# Side-chain substitutions in a minibinder against a DUF4116 protein

The target is a DUF4116 domain-containing protein from Uabimicrobium amorphum.

Target sequence: MSCMIVIACSPSQINLNEARSTDATAQDMEGYAQSDDPLLRESTAGNPNTPVSILEKLAKDQDEAVRRAVAENPNTTAAILQQLASDESWIVRDVVAFHENTDENTLRKLAEDSQYEVRLTVADNSKTPTDTLEKLSQDGNEEVQSLATKNLQMRK

Starting binder: MREKTEREAREEAARRAYLYYLLRRVVFKLFGDPGEPPEEIEAFVNSLDDDQLKHAYAIARRLRALLR

All structures and effects on binding described here are inferred by computation, and none has been observed experimentally.

1. The first step is R61T, in helix 3 of the binder. R61 forms a salt bridge with target D94 and hydrogen bonds to target T121 and the backbone of E117. Predicted binding is essentially unchanged, and the starting design remains the incumbent. Threonine only grazes D94, and the binder shifts on the target. That shift may compensate for the lost bonds, although the contacts do not show how.

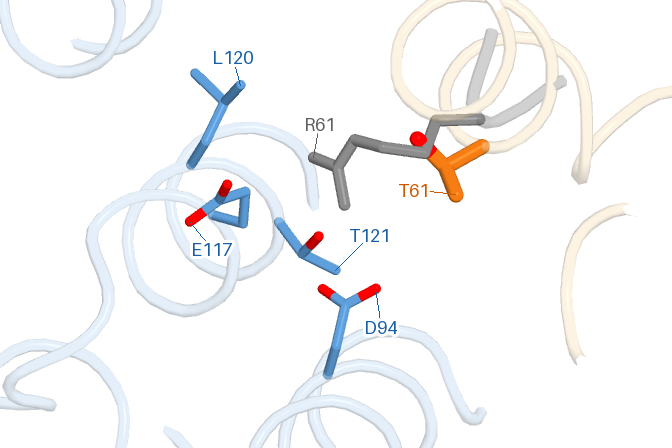
R61T near target D94, E117, L120 and T121, with the old side chain in gray, the new one in orange and target residues in blue. Dashes in these pictures mark polar contacts in a single prediction; the discussion ignores those that don't recur across predictions.

2. A17R replaces an alanine in binder helix 1 that makes only glancing contact with target R68. Predicted binding is much stronger, and the variant becomes the incumbent. The arginine forms a salt bridge with target E64 and lies against I91. Binder Y18 gains contact with target W90 and D94, and binder Y21 hydrogen bonds to E64, while binder Y57 leaves W90. The long, positive side chain probably helps by reaching a carboxylate that alanine cannot, and the adjustment of its neighbors may add to the gain.

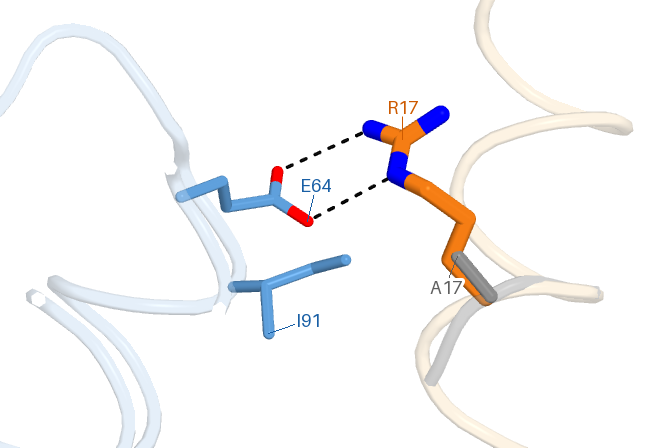
A17R beside target E64 and I91, with the old binder superimposed on the new pose.

3. R15Y+R61I alters helices 1 and 3 together. Binder R15 rests against target W90 and pairs with E117, while binder R61 contacts target D94, E117 and T121. The calculation strongly disfavors the pair, and the incumbent stands. No reliable placement of the binder emerges, so new contacts cannot be assigned. Removing both positive charges from this acidic region may be too costly. Neither substitution can be blamed alone, particularly since threonine was tolerated at position 61 in the starting design.

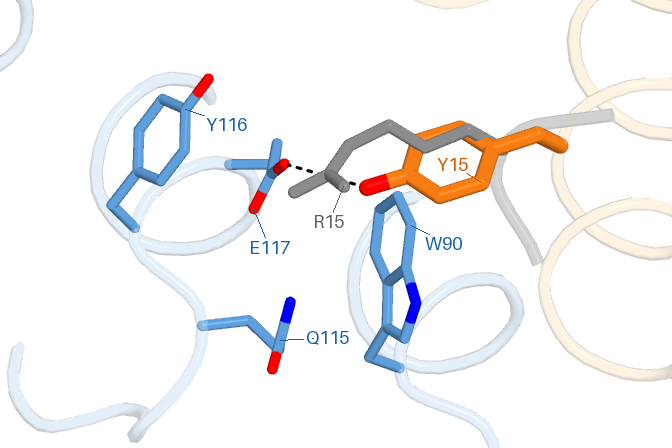
The R15Y substitution beside target W90, Q115, Y116 and E117.

4. R64W changes a helix 3 arginine that forms a salt bridge with target D94, lies against F98 and hydrogen bonds to T121. Predicted binding is far weaker, so the substitution is discarded. The model cannot settle on a convincing complex. Arginine suits this mixed site because its flexible stem can cover an aromatic ring while its charged tip serves polar partners. Tryptophan is likely too bulky and rigid here, and it has no charge to offer D94.

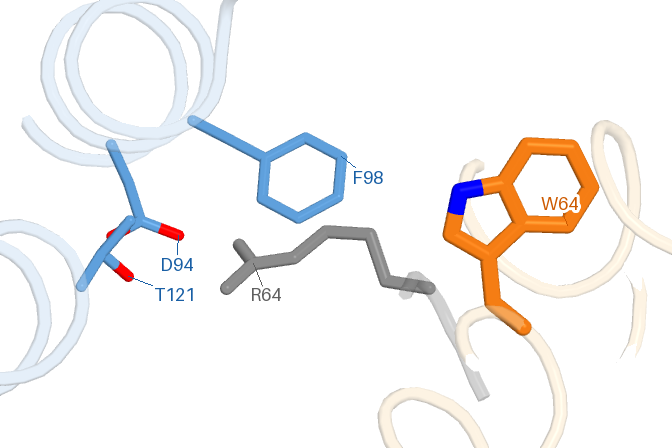
R64W near target D94, F98 and T121, with the variant superimposed on the earlier design's pose.

5. In helix 1, R25Y removes an arginine that is paired with target E72. The calculation favors the substitution, making this the new incumbent. Tyrosine sits against target F98, and binder R61 gains contact with L120. Meanwhile binder R15 loses W90 and E117, and binder Y18 loses V95. Covering the phenylalanine with another aromatic ring is plausibly worth more than the salt bridge, since charged groups pay a price for leaving water.

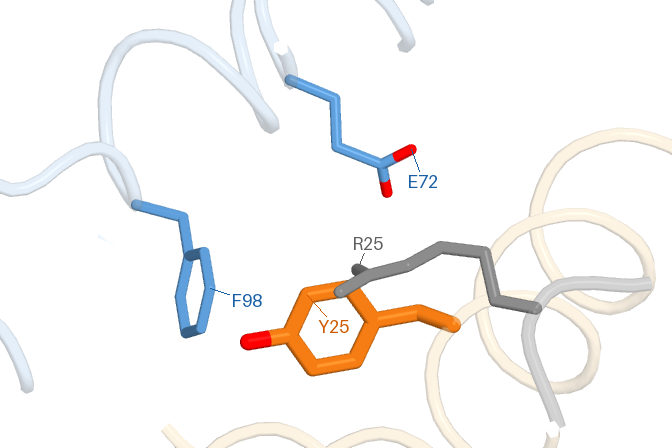
R25Y with target E72 and F98.

6. The next step is R15H+Y57V. Binder R15, in helix 1, now has no consistent partner, and binder Y57, in helix 3, leans on target E117. Predicted binding is stronger, and both substitutions enter the incumbent. H15 lies against target W90 and hydrogen bonds to E117, whereas V57 makes no lasting contact. Binder Y21 gains target E72 and V95, although it and R17 both lose I91. Histidine's small polar ring may suit the space between W90 and E117, and the shorter valine may leave it room. The two contributions cannot be separated.

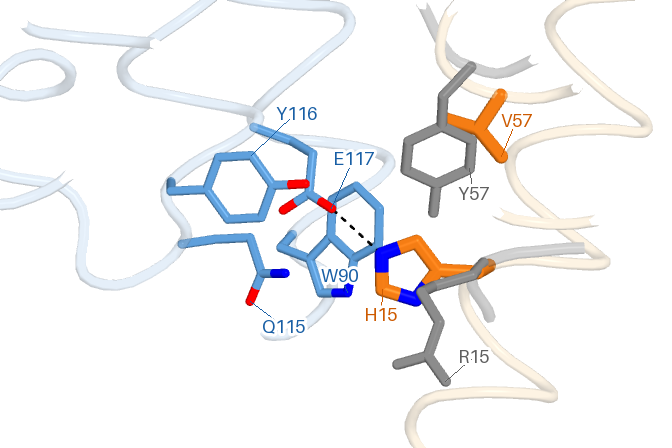
R15H+Y57V near target W90, Q115, Y116 and E117.

7. A65S adds a hydroxyl group to a helix 3 residue that just brushes target F98 and D124. The calculation shows no clear preference, and alanine stays. Serine does hydrogen bond to D124, but that bond may merely replace ones that both groups would otherwise make with water.

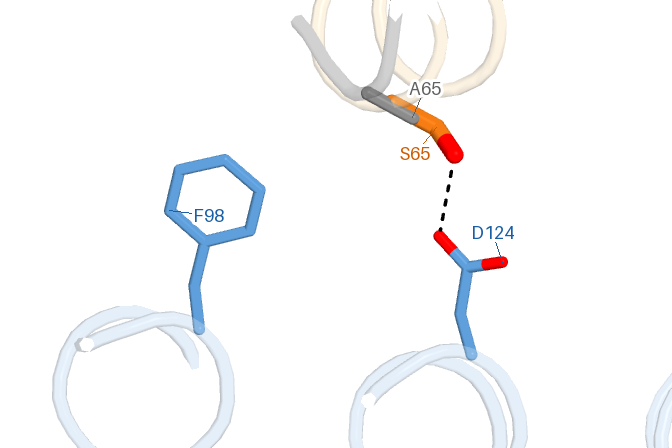
A65S beside target F98 and D124.

8. Y18E replaces a helix 1 tyrosine that lies across target W90, I91 and D94 and hydrogen bonds to D94. Predicted binding is weaker, and the incumbent keeps its tyrosine. Glutamate still touches W90 and I91, but brings its negative charge close to that of D94. Binder Y21 trades target E72 and V95 for A65, and binder R61 loses L120. New contact from binder H15 to E117 and from R17 to I91 does not make up the difference. Charge repulsion and loss of the broad ring are the likely causes.

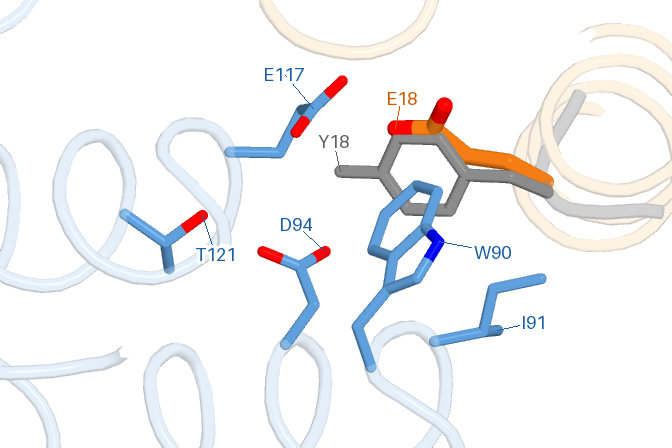
Y18E among target W90, I91, D94, E117 and T121.

9. E36P falls in a binder loop, where the glutamate only skims target Q13 and R20. Predicted binding is about the same, and the substitution is not adopted. Proline has no persistent contact with the target. The glutamate apparently contributes little, and the loop seems to accept a more constrained backbone.

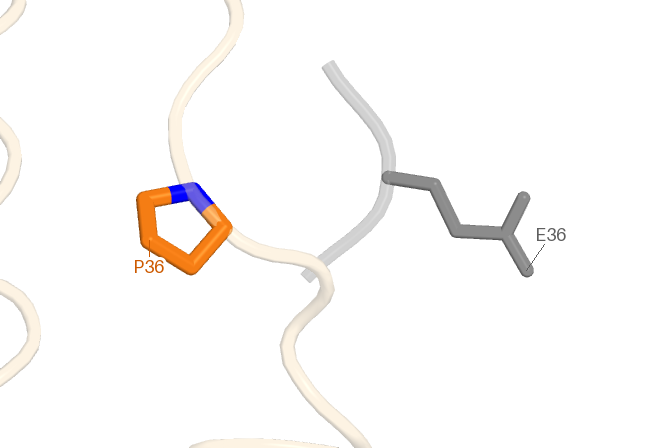
E36P, with the old binder superimposed on the new pose and no target residue near enough to draw.

10. A58R lengthens a helix 3 residue that has no regular contact with the target. The calculation rates it level with the incumbent, which is retained. The arginine reaches target E143 and forms a salt bridge. This pair lies outside the main contact area, where exposure to water and the cost of ordering a flexible side chain may cancel its benefit.

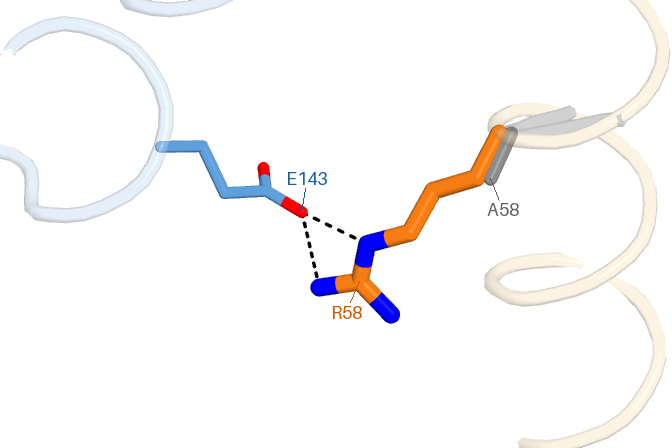
A58R with target E143.

11. R62K exchanges one positive side chain for another in helix 3, at a position with no steady target partner. Predicted binding hardly moves, and R62 stays. Lysine finds no partner either, so a neutral result is reasonable for such a conservative change.

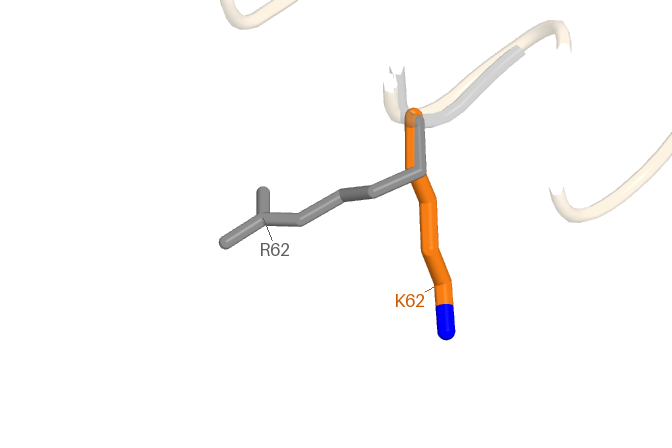
R62K, with no target residue close enough to show.

12. L66A shortens a helix 3 leucine that does not consistently touch the target. It is neither favored nor disfavored by the calculation, and the incumbent stands. Alanine also stays clear of the target and is a good helix former, so the modelled interface probably has little to lose.

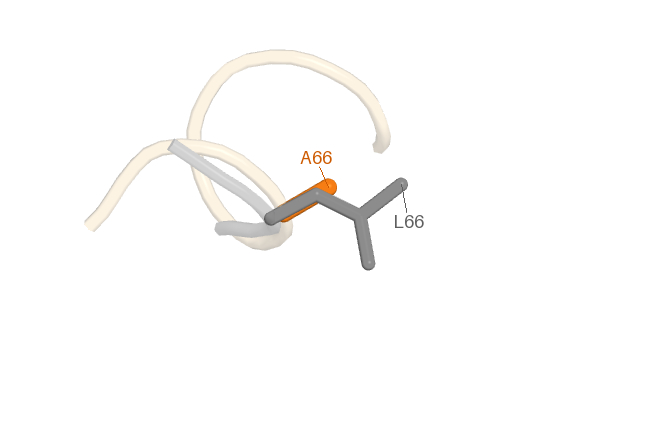
L66A, with no target residue within drawing range.

13. Y21K+R68I combines a substitution in helix 1 with one at the binder's C terminus. Binder Y21 lies against target R68, E72 and V95, while the binder's own R68 rests on target F98. Predicted binding is much weaker, and neither change is kept. The calculation yields no trustworthy arrangement of the two proteins. Lysine would remove a broad ring and put positive charge near target R68, and isoleucine might fit F98 less well than the long arginine. Either or both could be responsible.

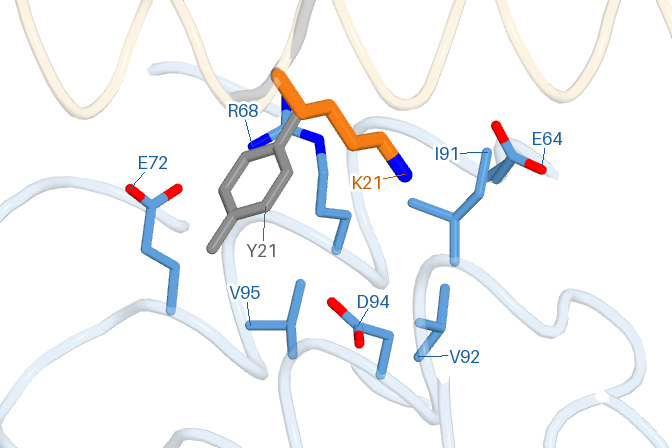
Y21K near target E64, R68, E72, I91 and V95, with the variant superimposed on the earlier design's pose.

14. Y20V+A58R pairs a helix 1 substitution with the one from step 10. Neither original binder residue has a stable target contact. The calculation finds no appreciable difference, so the incumbent is unchanged. R58 again pairs with target E143, and V20 remains unengaged. The result matches that of A58R alone, suggesting that the valine has little effect.

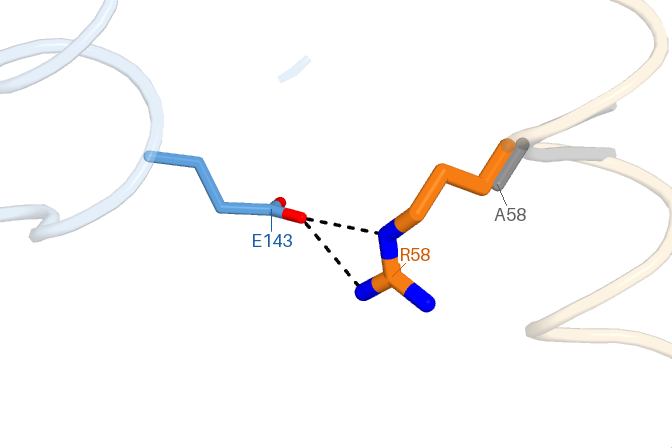
The A58R substitution beside target E143.

15. Q52E introduces a negative charge in helix 3, where the glutamine has no sustained contact with the target. Predicted binding stays much as it was, and glutamine is retained. The glutamate makes no steady contact either. Unlike the charge introduced at position 18, it is presumably too far from the target's carboxylates to matter.

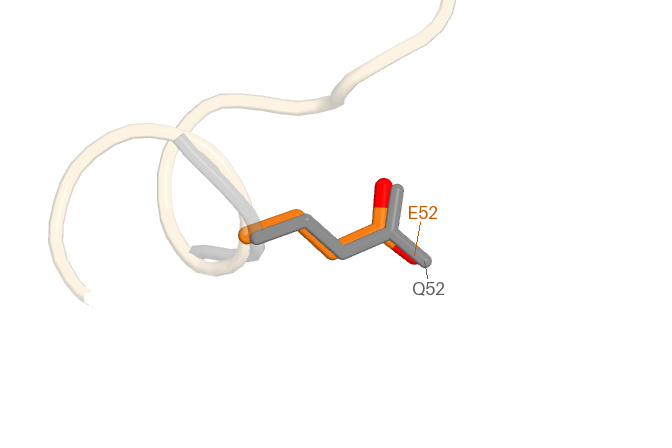
Q52E, with no neighboring target residue to draw.

16. Y20V is now made alone, replacing the unengaged tyrosine in binder helix 1. Once again predicted binding is effectively the same, and the incumbent stands. Valine gains no contact, in agreement with step 14. The value of an aromatic ring in this helix evidently depends on whether it meets the target.

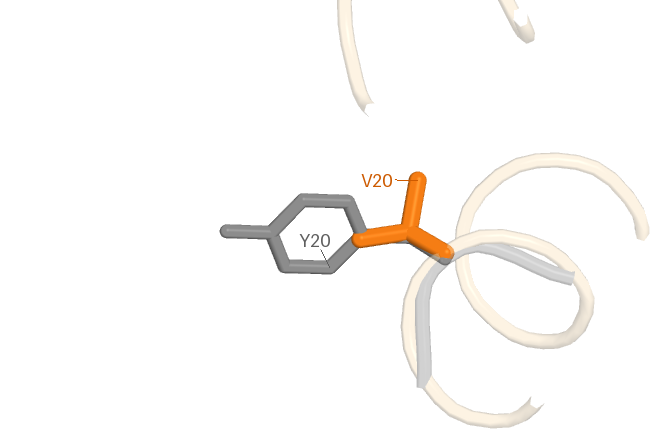
Y20V, with no target residue near enough to appear.

The best design is the incumbent from step 6, carrying R15H+A17R+R25Y+Y57V. Its predicted binding is much stronger than that of the starting design, and its interface is modelled with confidence.

Final binder: MREKTEREAREEAAHRRYLYYLLRYVVFKLFGDPGEPPEEIEAFVNSLDDDQLKHAVAIARRLRALLR

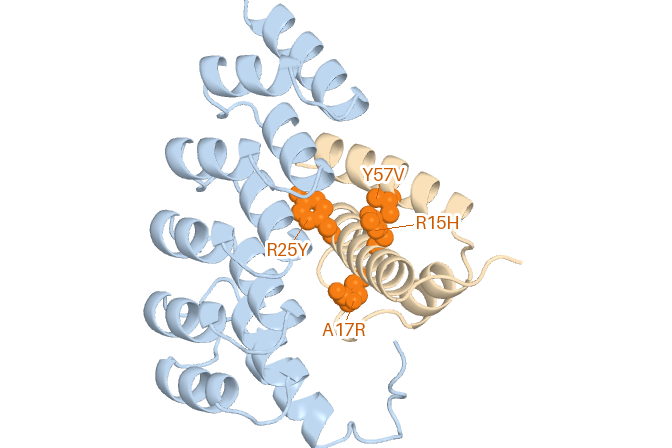
The whole final complex, with the target in pale blue, the binder in pale orange and side chains that differ from the start as orange spheres.

For this target, the predictions favor a binder that covers the nonpolar helical surface formed by W90, I91, V95 and F98 while pairing with the carboxylates around it. Binder helix 1 supplies the rings: tyrosine at 18 for W90, I91 and D94, tyrosine at 21 for target R68, E72 and V95, and tyrosine at 25 for F98. Arginine at 17, which reaches target E64, gives the largest predicted gain. Histidine at 15 meets W90 and E117, though it is favored only as tested, together with valine at 57.

From helix 3, the predictions favor keeping arginine at 64 to engage target D94, F98 and T121. Binder R61 shares D94 and T121, but appears more replaceable. Binder R68 also covers F98, and loop residues D33 and G35 contact target R20, although the individual importance of these positions is untested.

The calculations argue against a negative charge at binder position 18, tryptophan at 64, and the combinations R15Y+R61I and Y21K+R68I. They show little return from extra polar bonds to target D124 or E143, or from the substitutions tried at binder positions 20, 36, 52, 62 and 66, which have little or no contact with the target.